Client: My target is a TusA family sulfurtransferase from Wenzhouxiangella, possibly just one domain of it.

Target: MKTPPGSPANTDPEFDRQLDVRGQDCPVPALQARRCLDAMTAGQVLEVLATDPLAELDLQILCERLGHELLAARERAGELAIRIRVSGSRRAGAG

Starting nanobody: QVQLQESGGGLVQPGGSLRLSCAASGDVSSIYYVGWYRQSPGKQRELVATIYSNGITNHVYSVKGRFTISRENAKNAWYLQMNSLKPEDTGVYYCHAVTWDFDESWGQGTQVTVSS

Backbone model:
Amino acid sequence: MKTPPGSPANTDPEFDRQLDVRGQDCPVPALQARRCLDAMTAGQVLEVLATDPLAELDLQILCERLGHELLAARERAGELAIRIRVSGSRRAGAG
Amino acid sequence: QVQLQESGGGLVQPGGSLRLSCAASGDVSSIYYVGWYRQSPGKQRELVATIYSNGITNHVYSVKGRFTISRENAKNAWYLQMNSLKPEDTGVYYCHAVTWDFDESWGQGTQVTVSS
């Protein structure tokens, strides 16, 4: 079930899918996130849960290279929650 | 794209050492990340160690202090030095490359067998 952005009735979760890769070492979080994003529809939001601190860097690179939008990255007690919107105008790599 | 070829596997006694090599060809400048994975009989392929293009490395807990991933920049080659080998290290070891676009390439694998 999708929650519209900014809806007060659906507190906090503004994502369509969640990928839990806590405990996984890089590059696994970004590789799995790419698989999820490739299967999602433009405008949908993926939340990635990770514990490897390099996962945020990998996801920033992924979004820049493939044209997705990194909406938010939050860190709390060694855990990252990163939200990514699939772009409707996708760039094919950074080249 | 990127082609990978592993070498250096073999049969070794517990406590022994092996050095695996991974040679890359093709669009080598596109490589962001190289890793070694292993697959033991009846198990799924698991990450062992990684090295980013900037030299940062990571090793999974079970191999820390025994295995070291490294790169020889001039040769487009990566290595996994495996010391103090144990029977549980037995498996097929695969070289894995990830590009800046997060495309993956895999080698064919090299068998490592640790047995008395």

Where is the site?

Consultant: It is mostly helical. The target's A30, L31, L54, I61, L62 and L66 offer hydrophobic surface, accompanied by acidic D58, basic R34, R35 and R65, and loop residues such as C26, P27 and R91. All structures and binding effects here are inferred by computation, not observed.

Numbering runs sequentially along each chain, without an antibody scheme. Edited residues are always the binder's, and their contact partners the target's. Each design is compared with the template, the best design so far.

Client: Take V34->I, W100->Y and D103->E. V34 in CDR1 has no stable contact. In CDR3, W100 rests against I61 and R65, and D103 forms a salt bridge with R34.

Consultant: Predicted affinity is essentially unchanged, so the template stays. I34 makes no lasting contact, Y100 keeps only R65, and E103 merely grazes R34. Those lost contacts may be dispensable, or offset by something unseen.

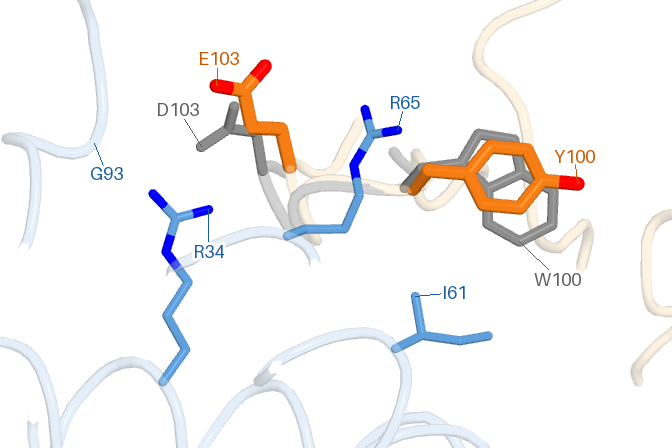
W100->Y and D103->E near R34, I61 and R65, with old side chains gray, new ones orange and target residues blue. Here and below, any dashes link polar atoms that lie close in one sampled model; a bond that most other predictions lack is treated as absent in the text.

Client: What about Y32->H, Y52->W and F102->L? Y32 in CDR1 and Y52 in CDR2 both hydrogen-bond to D58, while touching I61 and L54 respectively. F102 in CDR3 nestles among A30, L31, D58, I61 and L62, its backbone bonded to R34.

Consultant: The calculation strongly disfavors this set. No reliable pose emerges, so new contacts are unknown. Removing both tyrosine hydroxyls while shrinking F102 could undo polar and hydrophobic anchoring together.

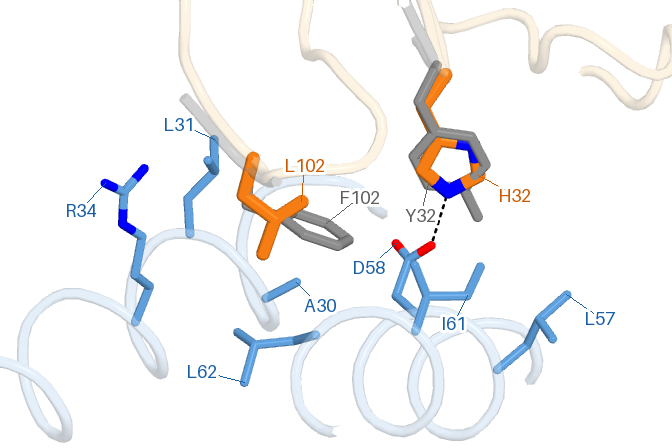
F102->L and Y32->H beside target L31, D58, I61 and L62.

Client: And Y33->W, W100->Y and F102->G? Y33 in CDR1 lies against P27, W100 against I61 and R65, and F102 in that hydrophobic patch.

Consultant: Predicted affinity falls, and the binder's placement is uncertain. Glycine would leave the patch uncovered and loosen the loop, though the other edits may contribute.

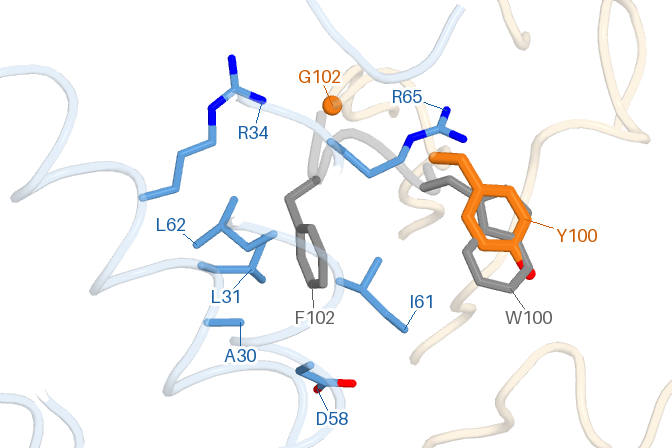
F102->G and W100->Y overlaid on the template's pose, near target L31, I61, L62 and R65.

Client: Consider Y52->F, D101->F and F102->R. Y52 bonds to D58 and F102 covers the patch. D101 in CDR3 pairs with R65 and bonds to R34 through its backbone.

Consultant: These are predicted to be very harmful, with no dependable pose. A hydroxyl and a salt bridge are removed, and arginine probably fits poorly among hydrophobic residues beside the positive R34.

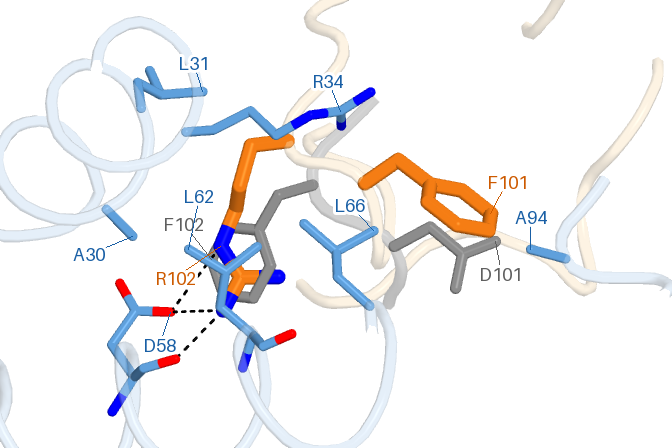
F102->R and D101->F near target L31, R34, D58 and L62.

Client: How about Y52->K, D103->K and E104->V? Y52 meets L54 and D58, and D103 pairs with R34. E104, also in CDR3, touches L31 and pairs with R35.

Consultant: Predicted affinity falls sharply, and the complex is poorly defined. Replacing two acids and adding lysines opposite an arginine-rich surface plausibly turns attraction into repulsion.

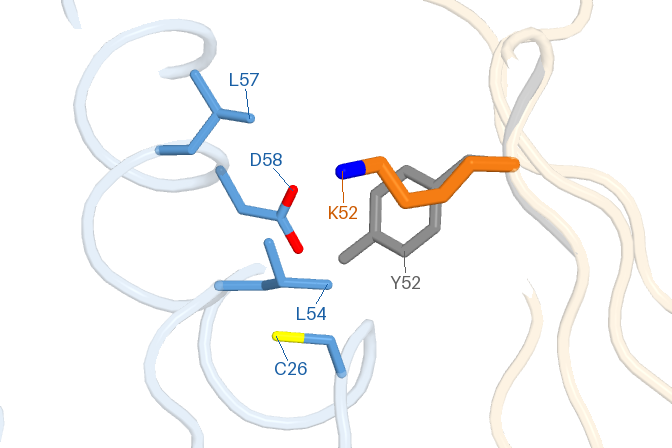
Y52->K overlaid on the template's pose, near target L54, L57 and D58.

Client: Take S53->V, D101->Y and D103->E. S53 in CDR2 has no stable contact, while D101 and D103 pair with R65 and R34 respectively.

Consultant: This design is favored by the calculation and becomes the template. Y101 keeps the backbone bond to R34 and lies against R65 and L66. V53 makes no lasting contact, and E103 only brushes R34. The ring's added packing may outweigh the lost salt bridge, but it is not tested alone.

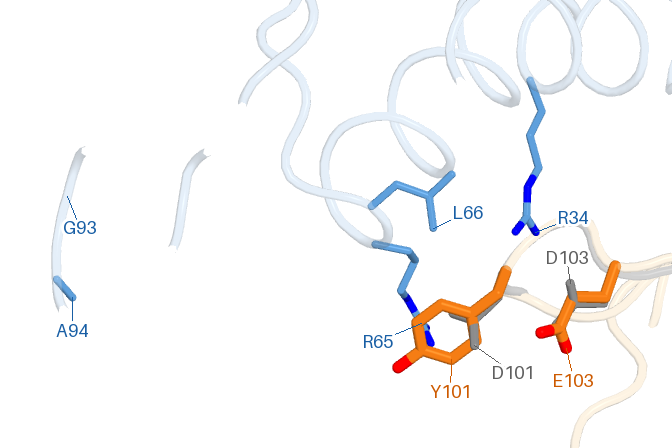
D101->Y and D103->E beside target R34, R65 and L66.

Client: From there, what of Y33->M, T50->Y and F102->K? Y33 touches P27, T50 in CDR2 grazes C26, and F102 fills the patch.

Consultant: The calculation heavily disfavors them and cannot place the binder reliably. Burying lysine's charge is probably costly, and a bulky Y50 might crowd the target's loop.

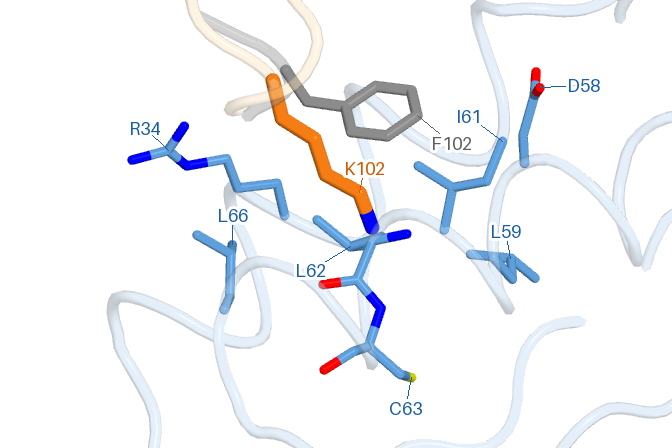
F102->K overlaid on the template's pose, near target R34, D58, I61 and L62.

Client: And Y32->I with F102->G? Both original rings touch I61, and Y32 bonds to D58.

Consultant: Predicted affinity drops steeply, without a trustworthy pose. Isoleucine cannot supply that hydrogen bond and glycine has no side chain, so adjoining anchors probably disappear together.

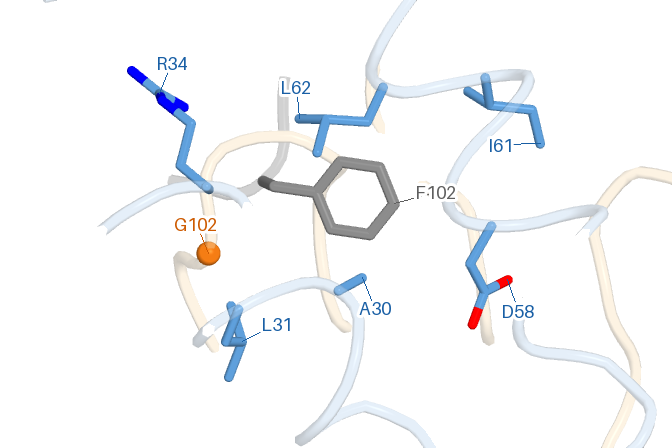
F102->G amid target A30, L31, I61 and L62.

Client: What about H96->Y, F102->L and E104->I in CDR3? H96 brushes L31. F102 and E104 contact it more fully, and E104 also pairs with R35.

Consultant: The set is predicted to be very harmful, and the pose is unresolved. Leucine may not substitute for a flat ring, and isoleucine cannot pair with R35.

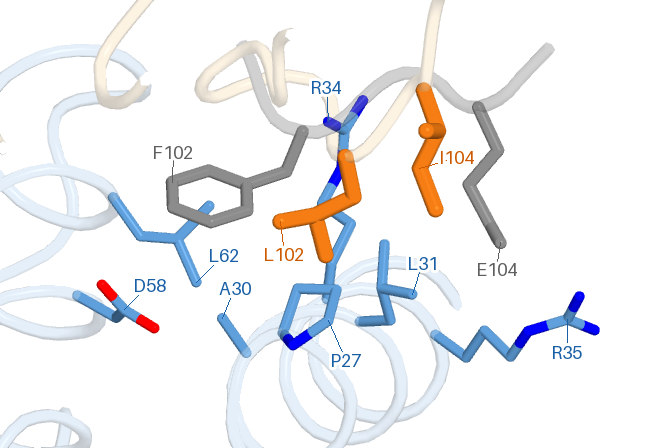
F102->L and E104->I near target L31, R34, R35 and L62.

Client: Suppose Y33->D, F102->L and E104->S, where the old residues meet P27, the patch and R35 respectively?

Consultant: Again predicted affinity falls a long way, with no credible placement. Both this design and the previous one shrink F102 and remove the acid facing R35, so those effects cannot be separated. Aspartate also seems a poor partner for proline's nonpolar ring.

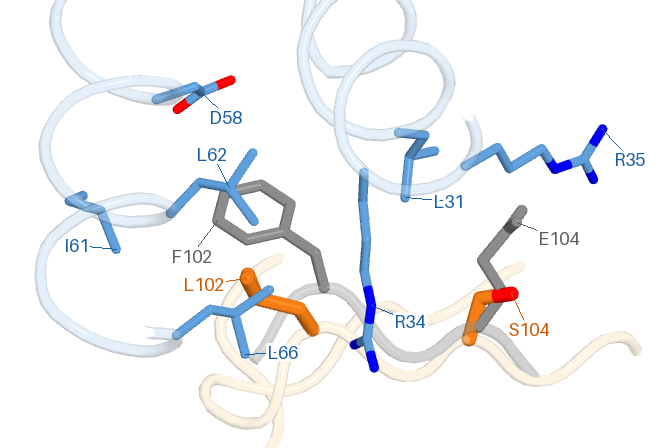
F102->L and E104->S overlaid on the template's pose, near target L31, R35 and L62.

Client: How do Y32->H and F102->R fare? Y32 contacts D58 and I61, as does F102 within its patch.

Consultant: They are strongly disfavored by the calculation, which settles on no clear pose. The shorter histidine may miss D58, and arginine again puts charge on largely nonpolar surface.

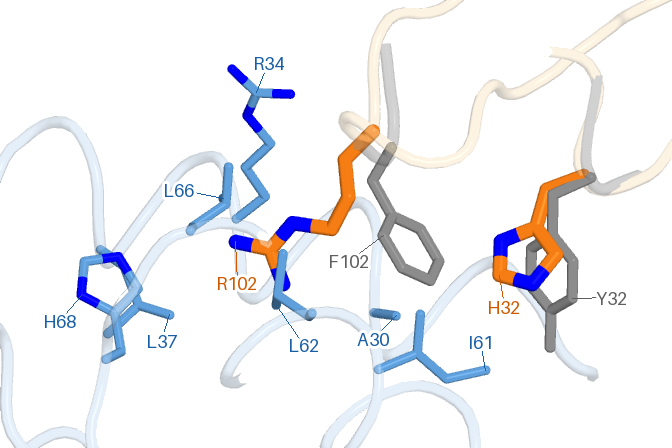
F102->R and Y32->H overlaid on the template's pose, near target A30, R34, I61 and L62.

Client: Take V34->I and W100->Y on the current template. The binder's V34 has no stable contact, and W100 touches I61 and R65.

Consultant: The pair is predicted to be helpful, giving a new template. I34 remains out of steady contact, and Y100 touches only R65. Elsewhere, Y33 now lies against D58 and hydrogen-bonds to it, while Y52 loses its own bond there. A small repositioning may explain the gain. These edits were part of the neutral first design, so their value seems to depend on context.

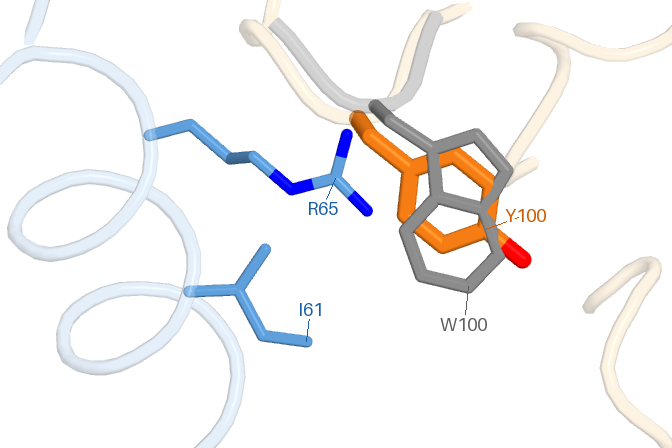
W100->Y beside target I61 and R65.

Client: What of Y33->R, Y52->D and Y101->H? Y33 now meets C26, P27 and D58, Y52 touches L54, and Y101 lies along R65 and L66.

Consultant: Predicted affinity falls substantially, and no pose can be trusted. Three tyrosines give way to more polar residues, probably sacrificing packing, and the new aspartate could repel the target's D58.

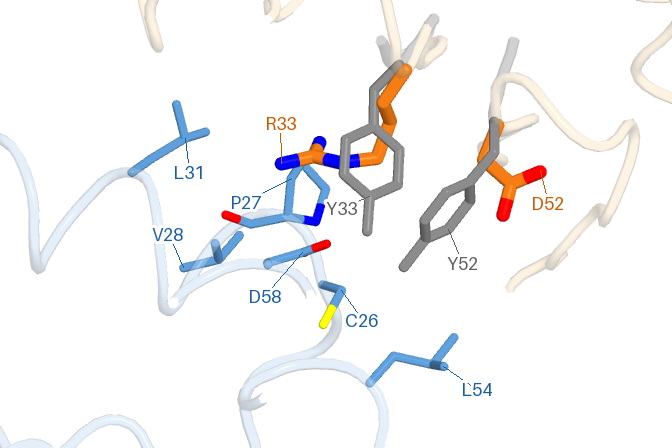
Y33->R and Y52->D overlaid on the template's pose, near target P27, L54 and D58.

Client: And Y32->K, Y33->I and Y101->D? Y32 and Y33 both bond to D58, also touching I61 and P27 respectively. Y101 contacts R65 and L66.

Consultant: These are predicted to be very harmful. K32 forms a salt bridge with D58 and D101 another with R65, but I33 retains only P27. Y52 loses L54 and Y100 loses R65. The new charge pairs apparently cannot repay so much lost aromatic packing.

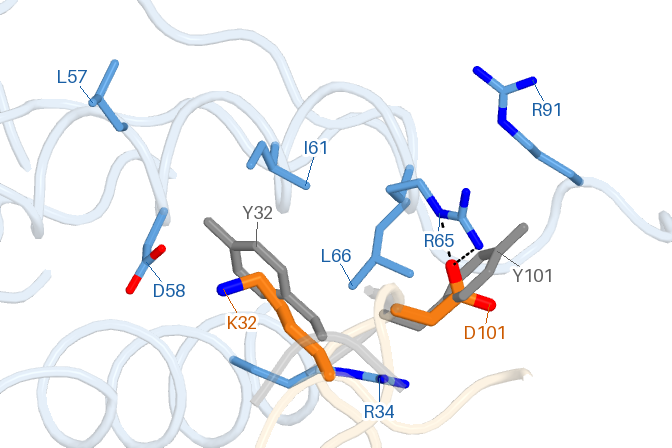
Y101->D and Y32->K near target D58, I61 and R65.

Client: Consider I56->L, Y100->K and Y101->T. I56 in CDR2 skims L54, both tyrosines touch R65, and Y101 also reaches L66.

Consultant: The calculation disfavors this by a wide margin. L56 has no stable contact. T101 keeps L66 and the backbone bond to R34 but loses R65, while K100 sits against R65, positive beside positive. That repulsion is a likely contributor.

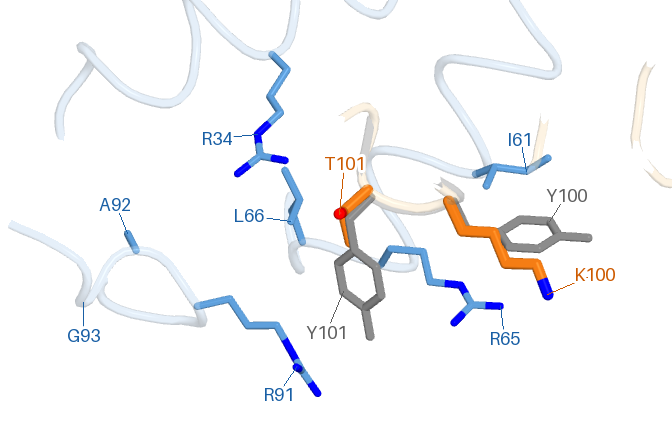
Y101->T and Y100->K near target R34, R65 and L66.

Client: What about Y32->K, V98->Y and F102->W? Y32 contacts D58 and I61, V98 in CDR3 touches L31, and F102 occupies the patch.

Consultant: Predicted affinity plunges, leaving the pose uncertain. Two enlarged side chains may crowd L31 while position 32 loses its ring.

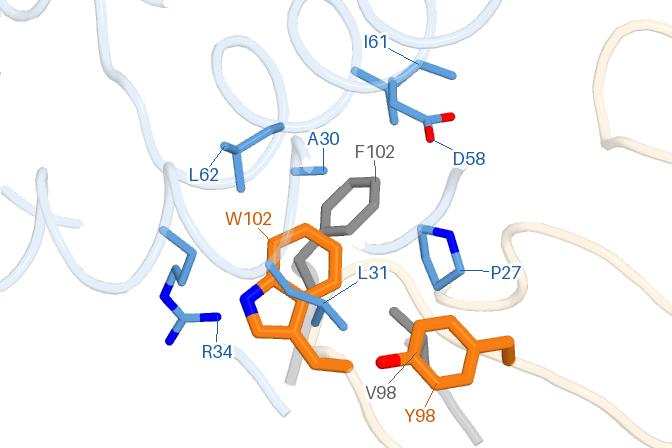
F102->W and V98->Y around target P27, L31 and I61.

Client: And T50->I with F102->W? T50 only grazes C26, while F102 meets A30, L31, D58, I61 and L62.

Consultant: This pair is strongly disfavored by the calculation. I50 settles against C26. W102 stays in the patch, gaining R34 but losing I61, and Y33 loses C26 and D58. Either larger side chain could be nudging CDR1 out of position.

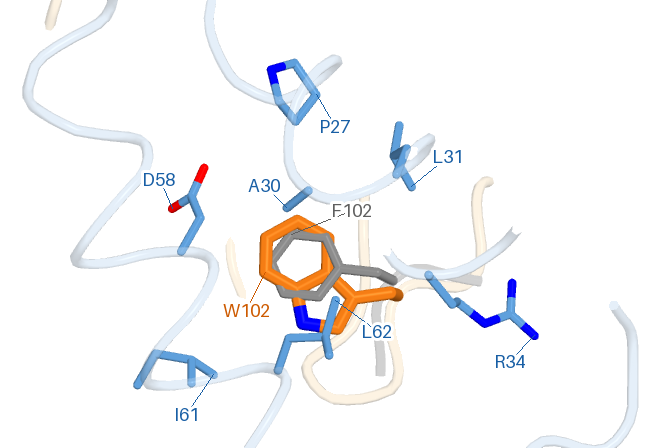
F102->W amid target A30, L31, R34, I61 and L62.

Client: Take Y33->F, V53->S and Y101->D. Y33 touches C26 and P27 and bonds to D58. V53 has no stable contact, and Y101 meets R34, R65 and L66.

Consultant: Predicted affinity rises, and this becomes the template. F33 lies against P27 and L31, D101 pairs with R65, and S53 makes no lasting contact. Y52 regains its bond to D58, while framework L47 reaches V28 and T50 reaches P27. F102 gives up L31 and D58, and E104 gives up L31.

Two edits restore starting residues, so this sequence differs from the neutral first design only by Y33->F. That points to F33, whose lack of a hydroxyl may let it settle onto nonpolar surface.

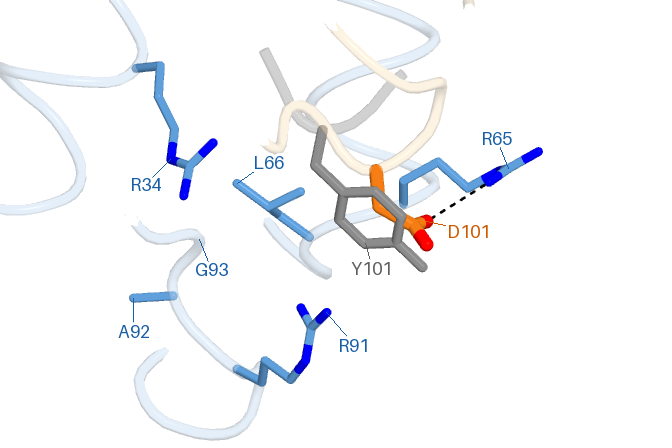
Y101->D near target R34, R65 and L66.

Client: Which design is best overall?

Consultant: That last one, which carries Y33->F, V34->I, W100->Y and D103->E. Its modelled interface is confident, and its predicted affinity is far above the start.

Final nanobody: QVQLQESGGGLVQPGGSLRLSCAASGDVSSIYFIGWYRQSPGKQRELVATIYSNGITNHVYSVKGRFTISRENAKNAWYLQMNSLKPEDTGVYYCHAVTYDFEESWGQGTQVTVSS

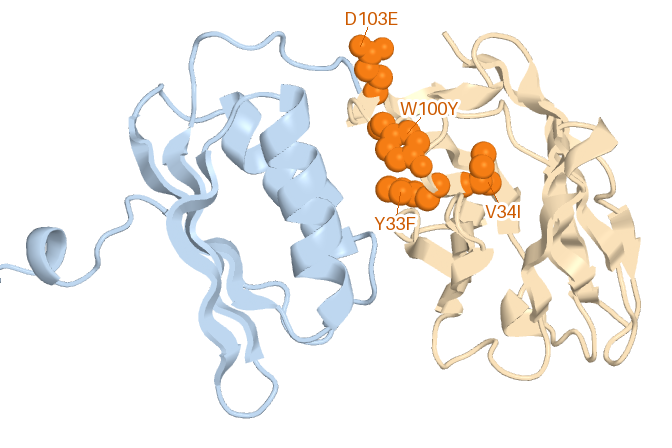
The whole final complex, with the target pale blue, the binder pale orange and side chains that differ from the start as orange spheres.

Client: So what does this target want from a binder?

Consultant: The predictions favor an aromatic center with acidic edges. Keep the binder's F102 against A30, I61 and L62. Every design replacing it is disfavored, although each also carries other edits. They favor tyrosines at 32 and 52 for hydrogen bonds to D58 and packing against I61 and L54, and phenylalanine at 33 for P27 and L31.

At the edge, they favor an aromatic at 100 beside R65, with aspartate or tyrosine at 101. E103 and E104 supply acids for the target's R91 and R35 in the final model. Avoid positive charge facing the arginines, smaller, bulkier or charged residues at 102, and trading well-packed rings for salt bridges alone.